# Nanobody substitutions against a DUF3577 domain-containing protein

The target is a DUF3577 domain-containing protein from Gammaproteobacteria.

Target sequence, possibly a single domain: MTTQTSTQYFNLHTTGIGYLNGIRQVQPKKGEPFWACRVAALTGSADKPEYRYFDMNIVGDETAKLVQRCQDAVEANKKVLISFVMSDLWVDTFTYSTNTQHHKKGDTGVALKGRLIRIKSIKIDGELRYQETRKDESA

Starting nanobody, numbered sequentially rather than by an antibody scheme: QLQLVESGGGLVQAGGSLRLSCTASGSTYRMGWFRQGPGKEREFVASIRSSGDSTYYVDSVKGRFTISRDNAKNTLYLQMNSLKSEDTAVYYCAAIVLDDPSYEYHWGKGTRVTVSS

A model of the two together, with the target as the first chain:
Amino acid sequence: MTTQTSTQYFNLHTTGIGYLNGIRQVQPKKGEPFWACRVAALTGSADKPEYRYFDMNIVGDETAKLVQRCQDAVEANKKVLISFVMSDLWVDTFTYSTNTQHHKKGDTGVALKGRLIRIKSIKIDGELRYQETRKDESA
Amino acid sequence: QLQLVESGGGLVQAGGSLRLSCTASGSTYRMGWFRQGPGKEREFVASIRSSGDSTYYVDSVKGRFTISRDNAKNTLYLQMNSLKSEDTAVYYCAAIVLDDPSYEYHWGKGTRVTVSS
Repeated sequence: MTTQTSTQYFNLHTTGIGYLNGIRQVQPKKGEPFWACRVAALTGSADKPEYRYFDMNIVGDETAKLVQRCQDAVEANKKVLISFVMSDLWVDTFTYSTNTQHHKKGDTGVALKGRLIRIKSIKIDGELRYQETRKDESA
Repeated sequence: QLQLVESGGGLVQAGGSLRLSCTASGSTYRMGWFRQGPGKEREFVASIRSSGDSTYYVDSVKGRFTISRDNAKNTLYLQMNSLKSEDTAVYYCAAIVLDDPSYEYHWGKGTRVTVSS
């Protein structure tokens, strides 16, 4: 055996733009800590935009470093807009722990989940702060 | 359900000081202060992580305002010094809880601060 082909993976990807928040490090019961974030992804028309909230596990050291650089801006309530690629979209359920305006304690909620695998650009308060080098388009 | 109760607002002369307090009825991930001046949109003032070790301020209040929290009392504070007329606003306590995947702020009712010249 002189050469092995690399393992091929199926790409279930979702691309979009959205506001970054909820940057935190998560310590799982088993395994190493990982970074997570929440993205309010823009959908609908530009004059009546809507949001879909995705709770994302951050994959890869470069992506995690980019997100961590946004921590101060997010915590200072600046608008951090990312162009992103998410993989492996799935759904989890949870139980609301408190009453809110729209939900009662004990109600079942739905969380949209994914893996943040790539950030293509970052704007903070409308100013471009990061732009990916475009080498991935051929893949 | 999460409730946020502010206190400490009032009328104060320019250059003076006030201390705002906010008591939360439950655990929070992040707490902060926002304000809304006459005819203006609500704006961020300051925030603090639940651990208490990281604070963030809008540039216009840096060096004059100090955010802090007492986790044993579940209480958030904003010490406002060297107040200016442009600080006149309703100040809102705001919090984010992690078990709400919408990541929406929970808001208090606000406390009015008026800075007279």

All structures and binding changes here are computed predictions, not experimental observations.

## Step 1: Trp29 and Leu103

With tryptophan in place of Tyr29 and leucine in place of Tyr103, predicted binding is much stronger. The tyrosines' hydrogen bonds to the target backbone at Ile23 and Gly22 disappear. Instead, Trp29 lies against target Gly22 and Arg24, while Leu103 retains the packing on target Asn21 and Arg38. Binder Arg49 and Leu98 also gain packing, on target Glu75 and Arg24 respectively. Close fit may matter more here than hydroxyl groups. Both substitutions are carried forward.

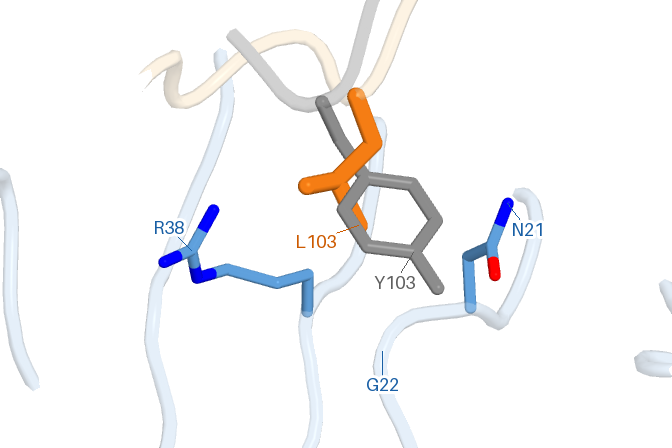
Leucine (orange) in place of Tyr103 (gray), with target Asn21, Gly22 and Arg38 (blue). Each close-up shows one of several predicted models, with close polar atoms joined by dashes; the text goes by what most predictions agree on, which may be fewer bonds.

## Step 2: Asp98 and Leu100

Aspartate in place of Leu98 and leucine in place of Asp100 give a large predicted loss. In the running best, both backbones hydrogen-bond to target Arg38, and Leu98 rests against target Arg24. The variant cannot be placed reliably. Moving the charge may disturb the loop's shape, even though aspartate might seem to suit nearby arginines.

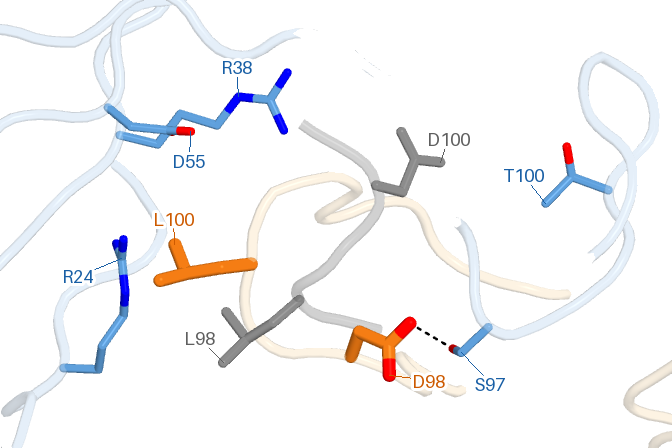
Aspartate in place of Leu98 and leucine in place of Asp100, with target Arg24 and Arg38.

## Step 3: Arg98 and Ser99

Arginine in place of Leu98 with serine in place of Asp99 is predicted to be highly damaging. No dependable binding arrangement emerges. Arginine would bring positive charge near target Arg24, and serine may not reproduce Asp99's hydrogen bonds to the side chain and backbone of target Ser97.

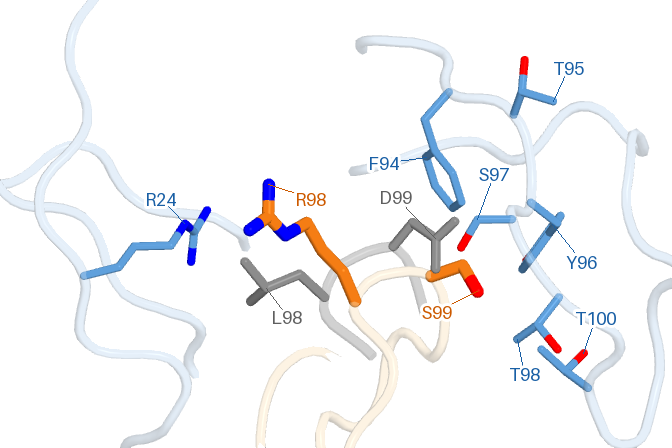
Arginine in place of Leu98 and serine in place of Asp99, with target Arg24 and Ser97.

## Step 4: Leu97 and Asn101

With leucine in place of Val97 and asparagine in place of Pro101, the nanobody is predicted to bind far worse. Leu97 reaches target Thr98, where valine has no steady contact, and Asn101 meets target Phe94 as proline does. Further contacts form with target Asn99 and Thr100. These additions do not explain the loss; giving up proline's rigidity might.

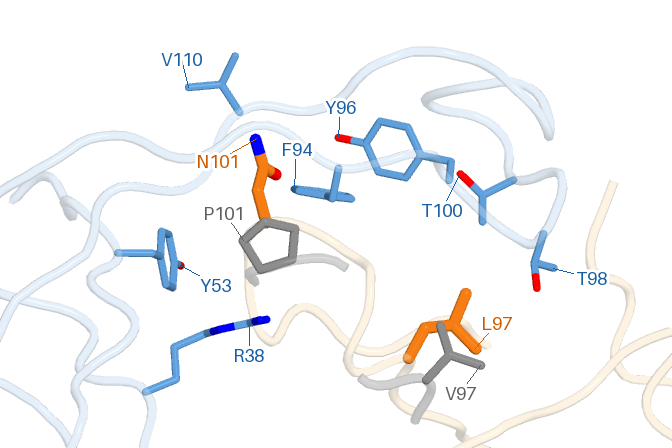
Leucine in place of Val97 and asparagine in place of Pro101, with target Phe94 and Thr98.

## Step 5: Arg47 and His105

Arginine in place of Ser47 and histidine in place of Tyr105 make predicted binding much weaker. In the running best, Ser47 hydrogen-bonds to the backbone of target Glu75, and Tyr105 to target Asn77. The variant's placement is uncertain, but a bulky arginine and a shorter ring could disrupt both bonds.

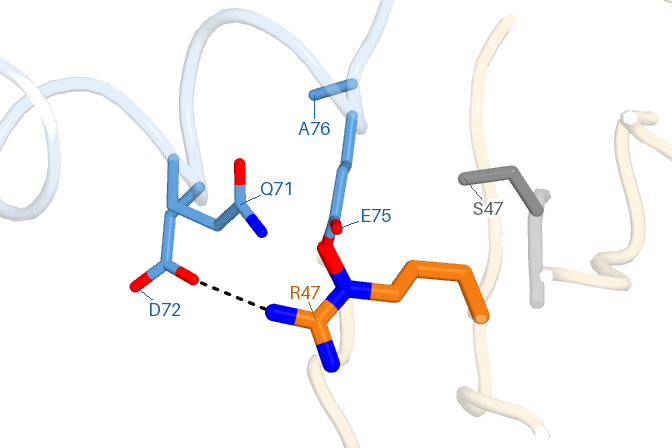
Arginine in place of Ser47, with target Glu75 and Ala76.

## Step 6: Thr50 and Pro102

Threonine in place of Ser50 with proline in place of Ser102 is predicted to be strongly deleterious. Ser50 has no steady target partner, whereas Ser102 sits against target Tyr53. The variant yields no trustworthy complex, perhaps because a second proline beside binder Pro101 overconstrains the loop.

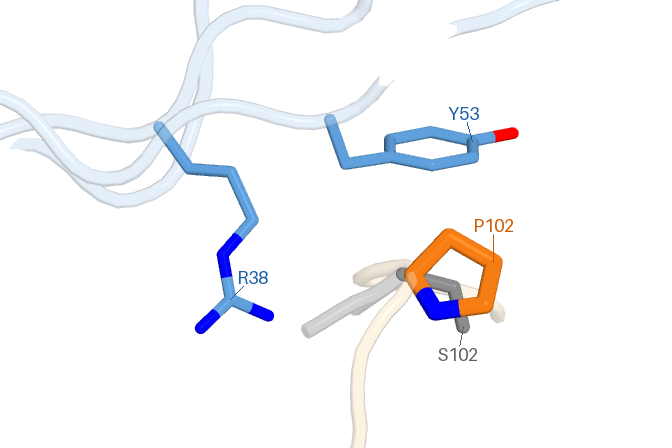
Proline in place of Ser102, with target Arg38 and Tyr53.

## Step 7: Trp102 and Tyr106

Tryptophan in place of Ser102 and tyrosine in place of His106 bring a large predicted loss. Trp102 still meets target Tyr53, and Tyr106 grazes target Asn99, Thr100 and Gln101, where histidine has no steady contact. Binder Gln1 gains contact with target Thr100, but binder Asp99 loses its bond to the backbone of target Ser97. The added bulk may displace the loop.

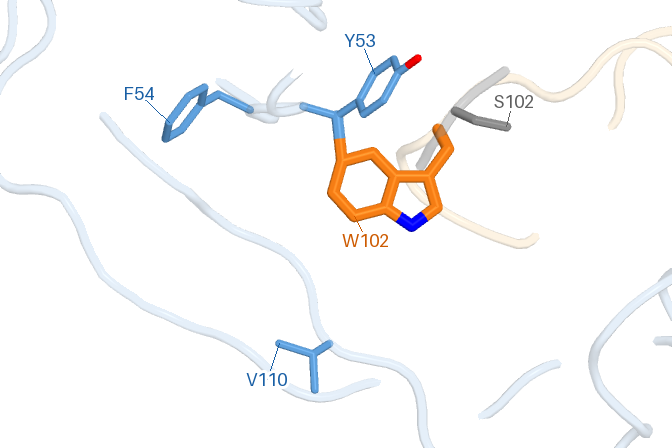
Tryptophan in place of Ser102, with target Tyr53, Phe54 and Val110.

## Step 8: Gly53 and Ala96

Glycine in place of Asp53 with alanine in place of Ile96 is predicted to be advantageous. Neither position steadily touches the target before or after, so the effect is probably indirect. Binder Gln1, Phe34 and Phe44 gain packing on target Gln101, Ala76 and Glu75 respectively, while some other contacts with target Glu75 and Asn77 lapse. This becomes the running best.

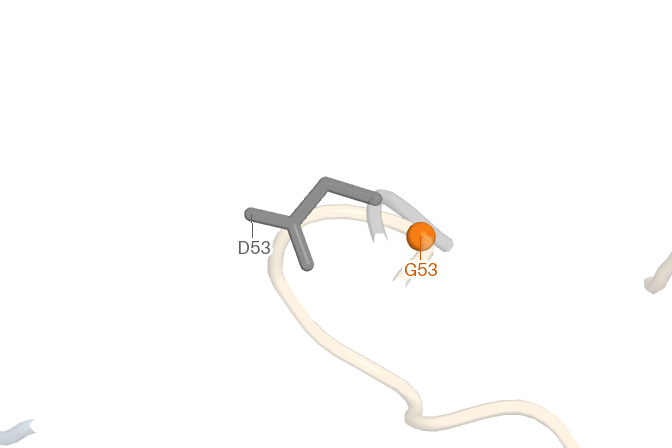
Glycine in place of Asp53, with the old binder overlaid on the new pose and no target residue close enough to draw.

## Step 9: Arg47 and Pro49

With arginine in place of Ser47 and proline in place of Arg49, predicted binding is weaker. Arg47 leans on target Glu75 without serine's hydrogen bond. Pro49 has no steady contact, forfeiting a salt bridge to target Glu75 and a bond to the backbone of target Ile23. The new arginine apparently cannot stand in for the old one.

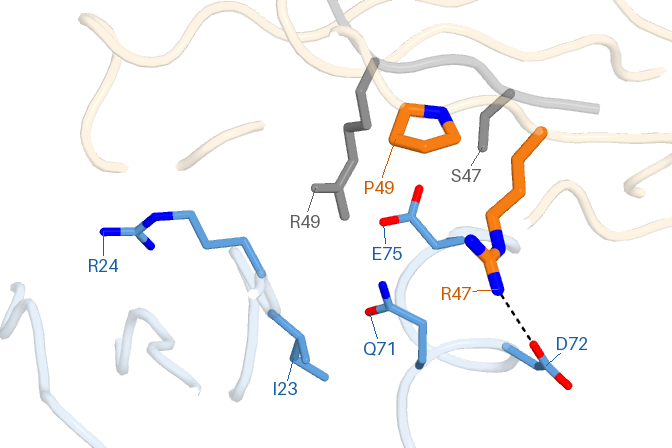
Arginine in place of Ser47 and proline in place of Arg49, with target Ile23 and Glu75.

## Step 10: Thr50 and Gln102

Threonine in place of Ser50 and glutamine in place of Ser102 produce a predicted gain, and both are kept. Position 50 still lacks a steady partner, and Gln102 maintains the contact with target Tyr53. Around target Glu75 and Asn77, the contacts largely revert to their pattern before step 8. Since Thr50 also appears in step 6, proline is the likelier cause of that loss.

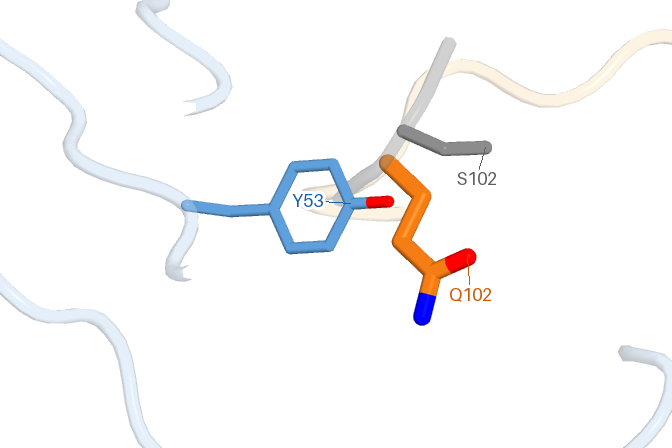
Glutamine in place of Ser102, with target Tyr53.

## Step 11: Arg47 and Asp101

The variant with arginine in place of Ser47 and aspartate in place of Pro101 is predicted to bind far worse. Its position on the target is unresolved. Pro101 normally nestles against target Phe94 and Tyr96, an aromatic surface probably ill suited to a carboxylate, and arginine again removes the hydroxyl that bonds to target Glu75.

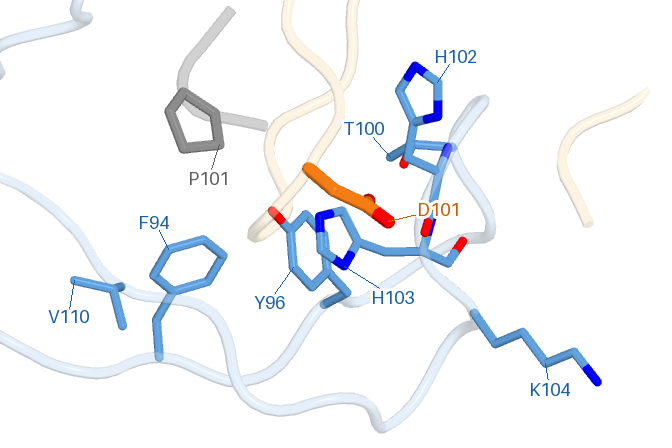
Aspartate in place of Pro101, overlaid on the earlier pose, with target Phe94 and Tyr96.

## Step 12: Asp51 and Ser106

Aspartate in place of Ser51 with serine in place of His106 is predicted to be beneficial. Unlike serine, Asp51 brushes target Arg24, possibly adding charge attraction. Position 106 trades light contact with target Thr98, Asn99 and Thr100 for a glancing one with target Gln101, and binder Glu104 gains a hydrogen bond to target His102. Either substitution could be responsible; both join the running best.

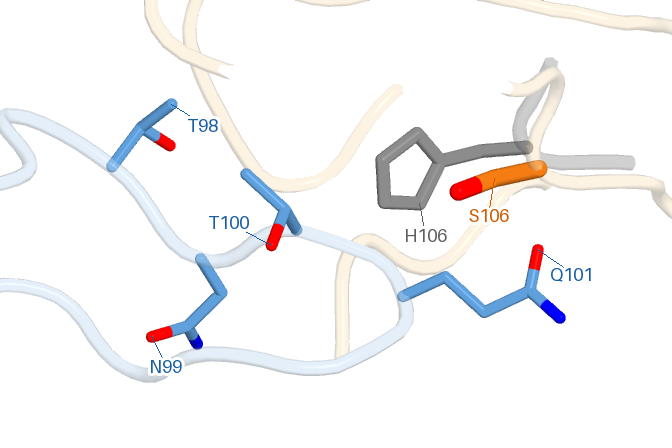
Serine in place of His106, with target Thr98, Asn99, Thr100 and Gln101.

## Step 13: Glu26 and Asn30

Glutamate in place of Gly26 and asparagine in place of Arg30 leave predicted binding much weaker. No convincing complex forms. Gly26 only skims target Thr98, but Arg30 hydrogen-bonds to target Asn21 and forms a salt bridge with target Glu75. Short, neutral asparagine probably cannot link the two, though losing glycine's flexibility may also matter.

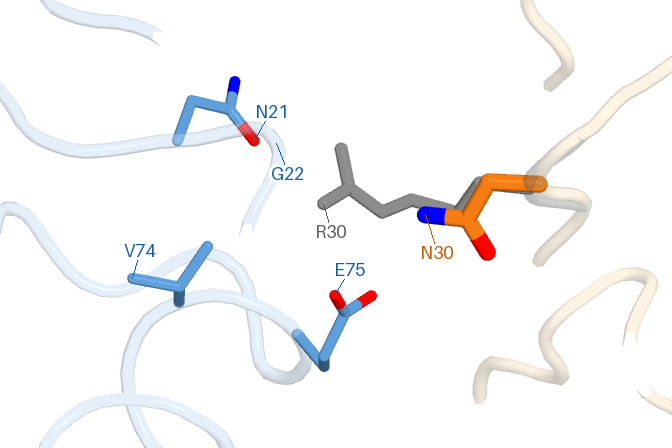
Asparagine in place of Arg30, overlaid on the earlier pose, with target Asn21 and Glu75.

## Step 14: Ser51 and Asn102

Serine in place of Asp51 with asparagine in place of Gln102 is a predicted loss. The faint contact with target Arg24 vanishes, while Asn102 still meets target Tyr53. The missing charge, the shorter amide or both may be responsible.

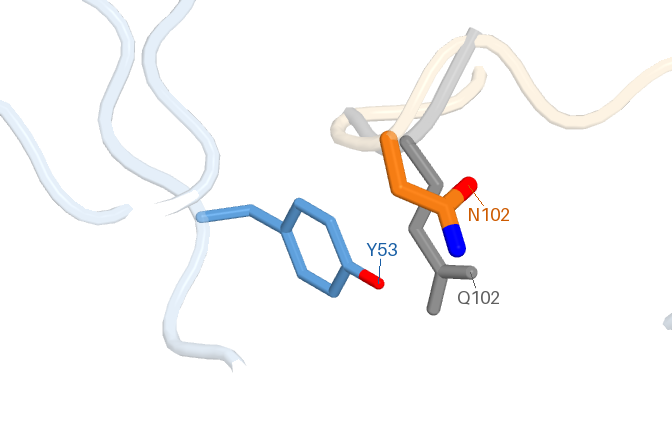
Asparagine in place of Gln102, with target Tyr53.

## Step 15: Gln101 and Gln104

Glutamine in place of both Pro101 and Glu104 is predicted to be severely damaging. In the running best, Pro101 touches target Phe94 and bonds through its backbone to target Arg38, while Glu104 lies against target Gln101 and bonds to target His102. The variant has no reliable placement, plausibly reflecting a looser loop or the lost charge.

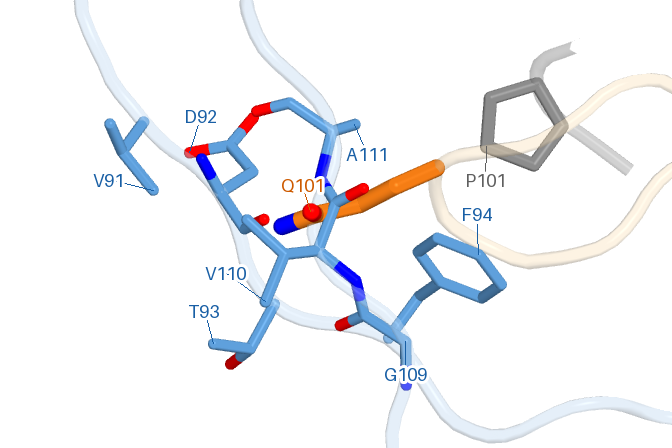
Glutamine in place of Pro101, overlaid on the earlier pose, with target Phe94 and Val110.

## The combined substitutions

The best design comes from step 12 and carries Trp29, Thr50, Asp51, Gly53, Ala96, Gln102, Leu103 and Ser106. It is predicted to bind far better than the starting nanobody, with a confidently modelled interface.

Final sequence: QLQLVESGGGLVQAGGSLRLSCTASGSTWRMGWFRQGPGKEREFVASIRTDGGSTYYVDSVKGRFTISRDNAKNTLYLQMNSLKSEDTAVYYCAAAVLDDPQLEYSWGKGTRVTVSS

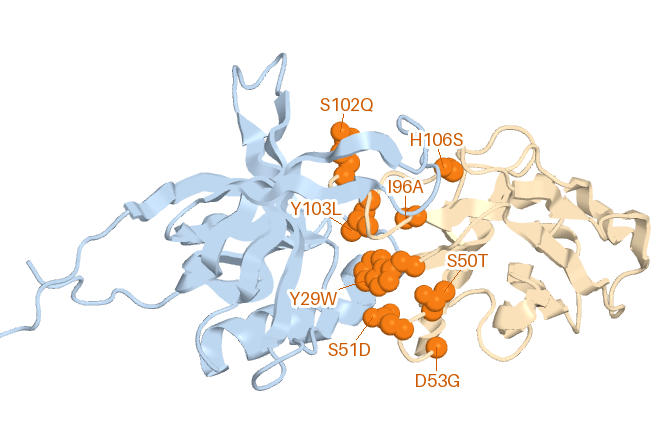
The final complex, with the target pale blue, the binder pale orange and substituted side chains as orange spheres.

## What this target wants

The predictions favor arginines at binder positions 30 and 49 and a small serine at 47, all engaging target Glu75. Binder Phe34, Phe44 and Tyr56 supply aromatic packing nearby. Tryptophan at 29 and leucine at 103 are favored as a pair, covering target Asn21, Gly22, Arg24 and Arg38.

In the binder's long loop, they favor hydrophobic Leu98 against target Arg24, Asp99 bonded to target Ser97, rigid Pro101 on target Phe94, Gln102 on target Tyr53 and Glu104 beside target His102. This loop also holds target Arg38 through its backbone, so its shape probably matters. At the margins, the favored combinations put small residues at 53, 96 and 106 and aspartate at 51.

They disfavor variants with arginine at 47, charge at 98, proline or tryptophan at 102, or replacements for Arg30, Arg49 or Pro101. Every substitution is tested in a pair, so these individual preferences remain inferences.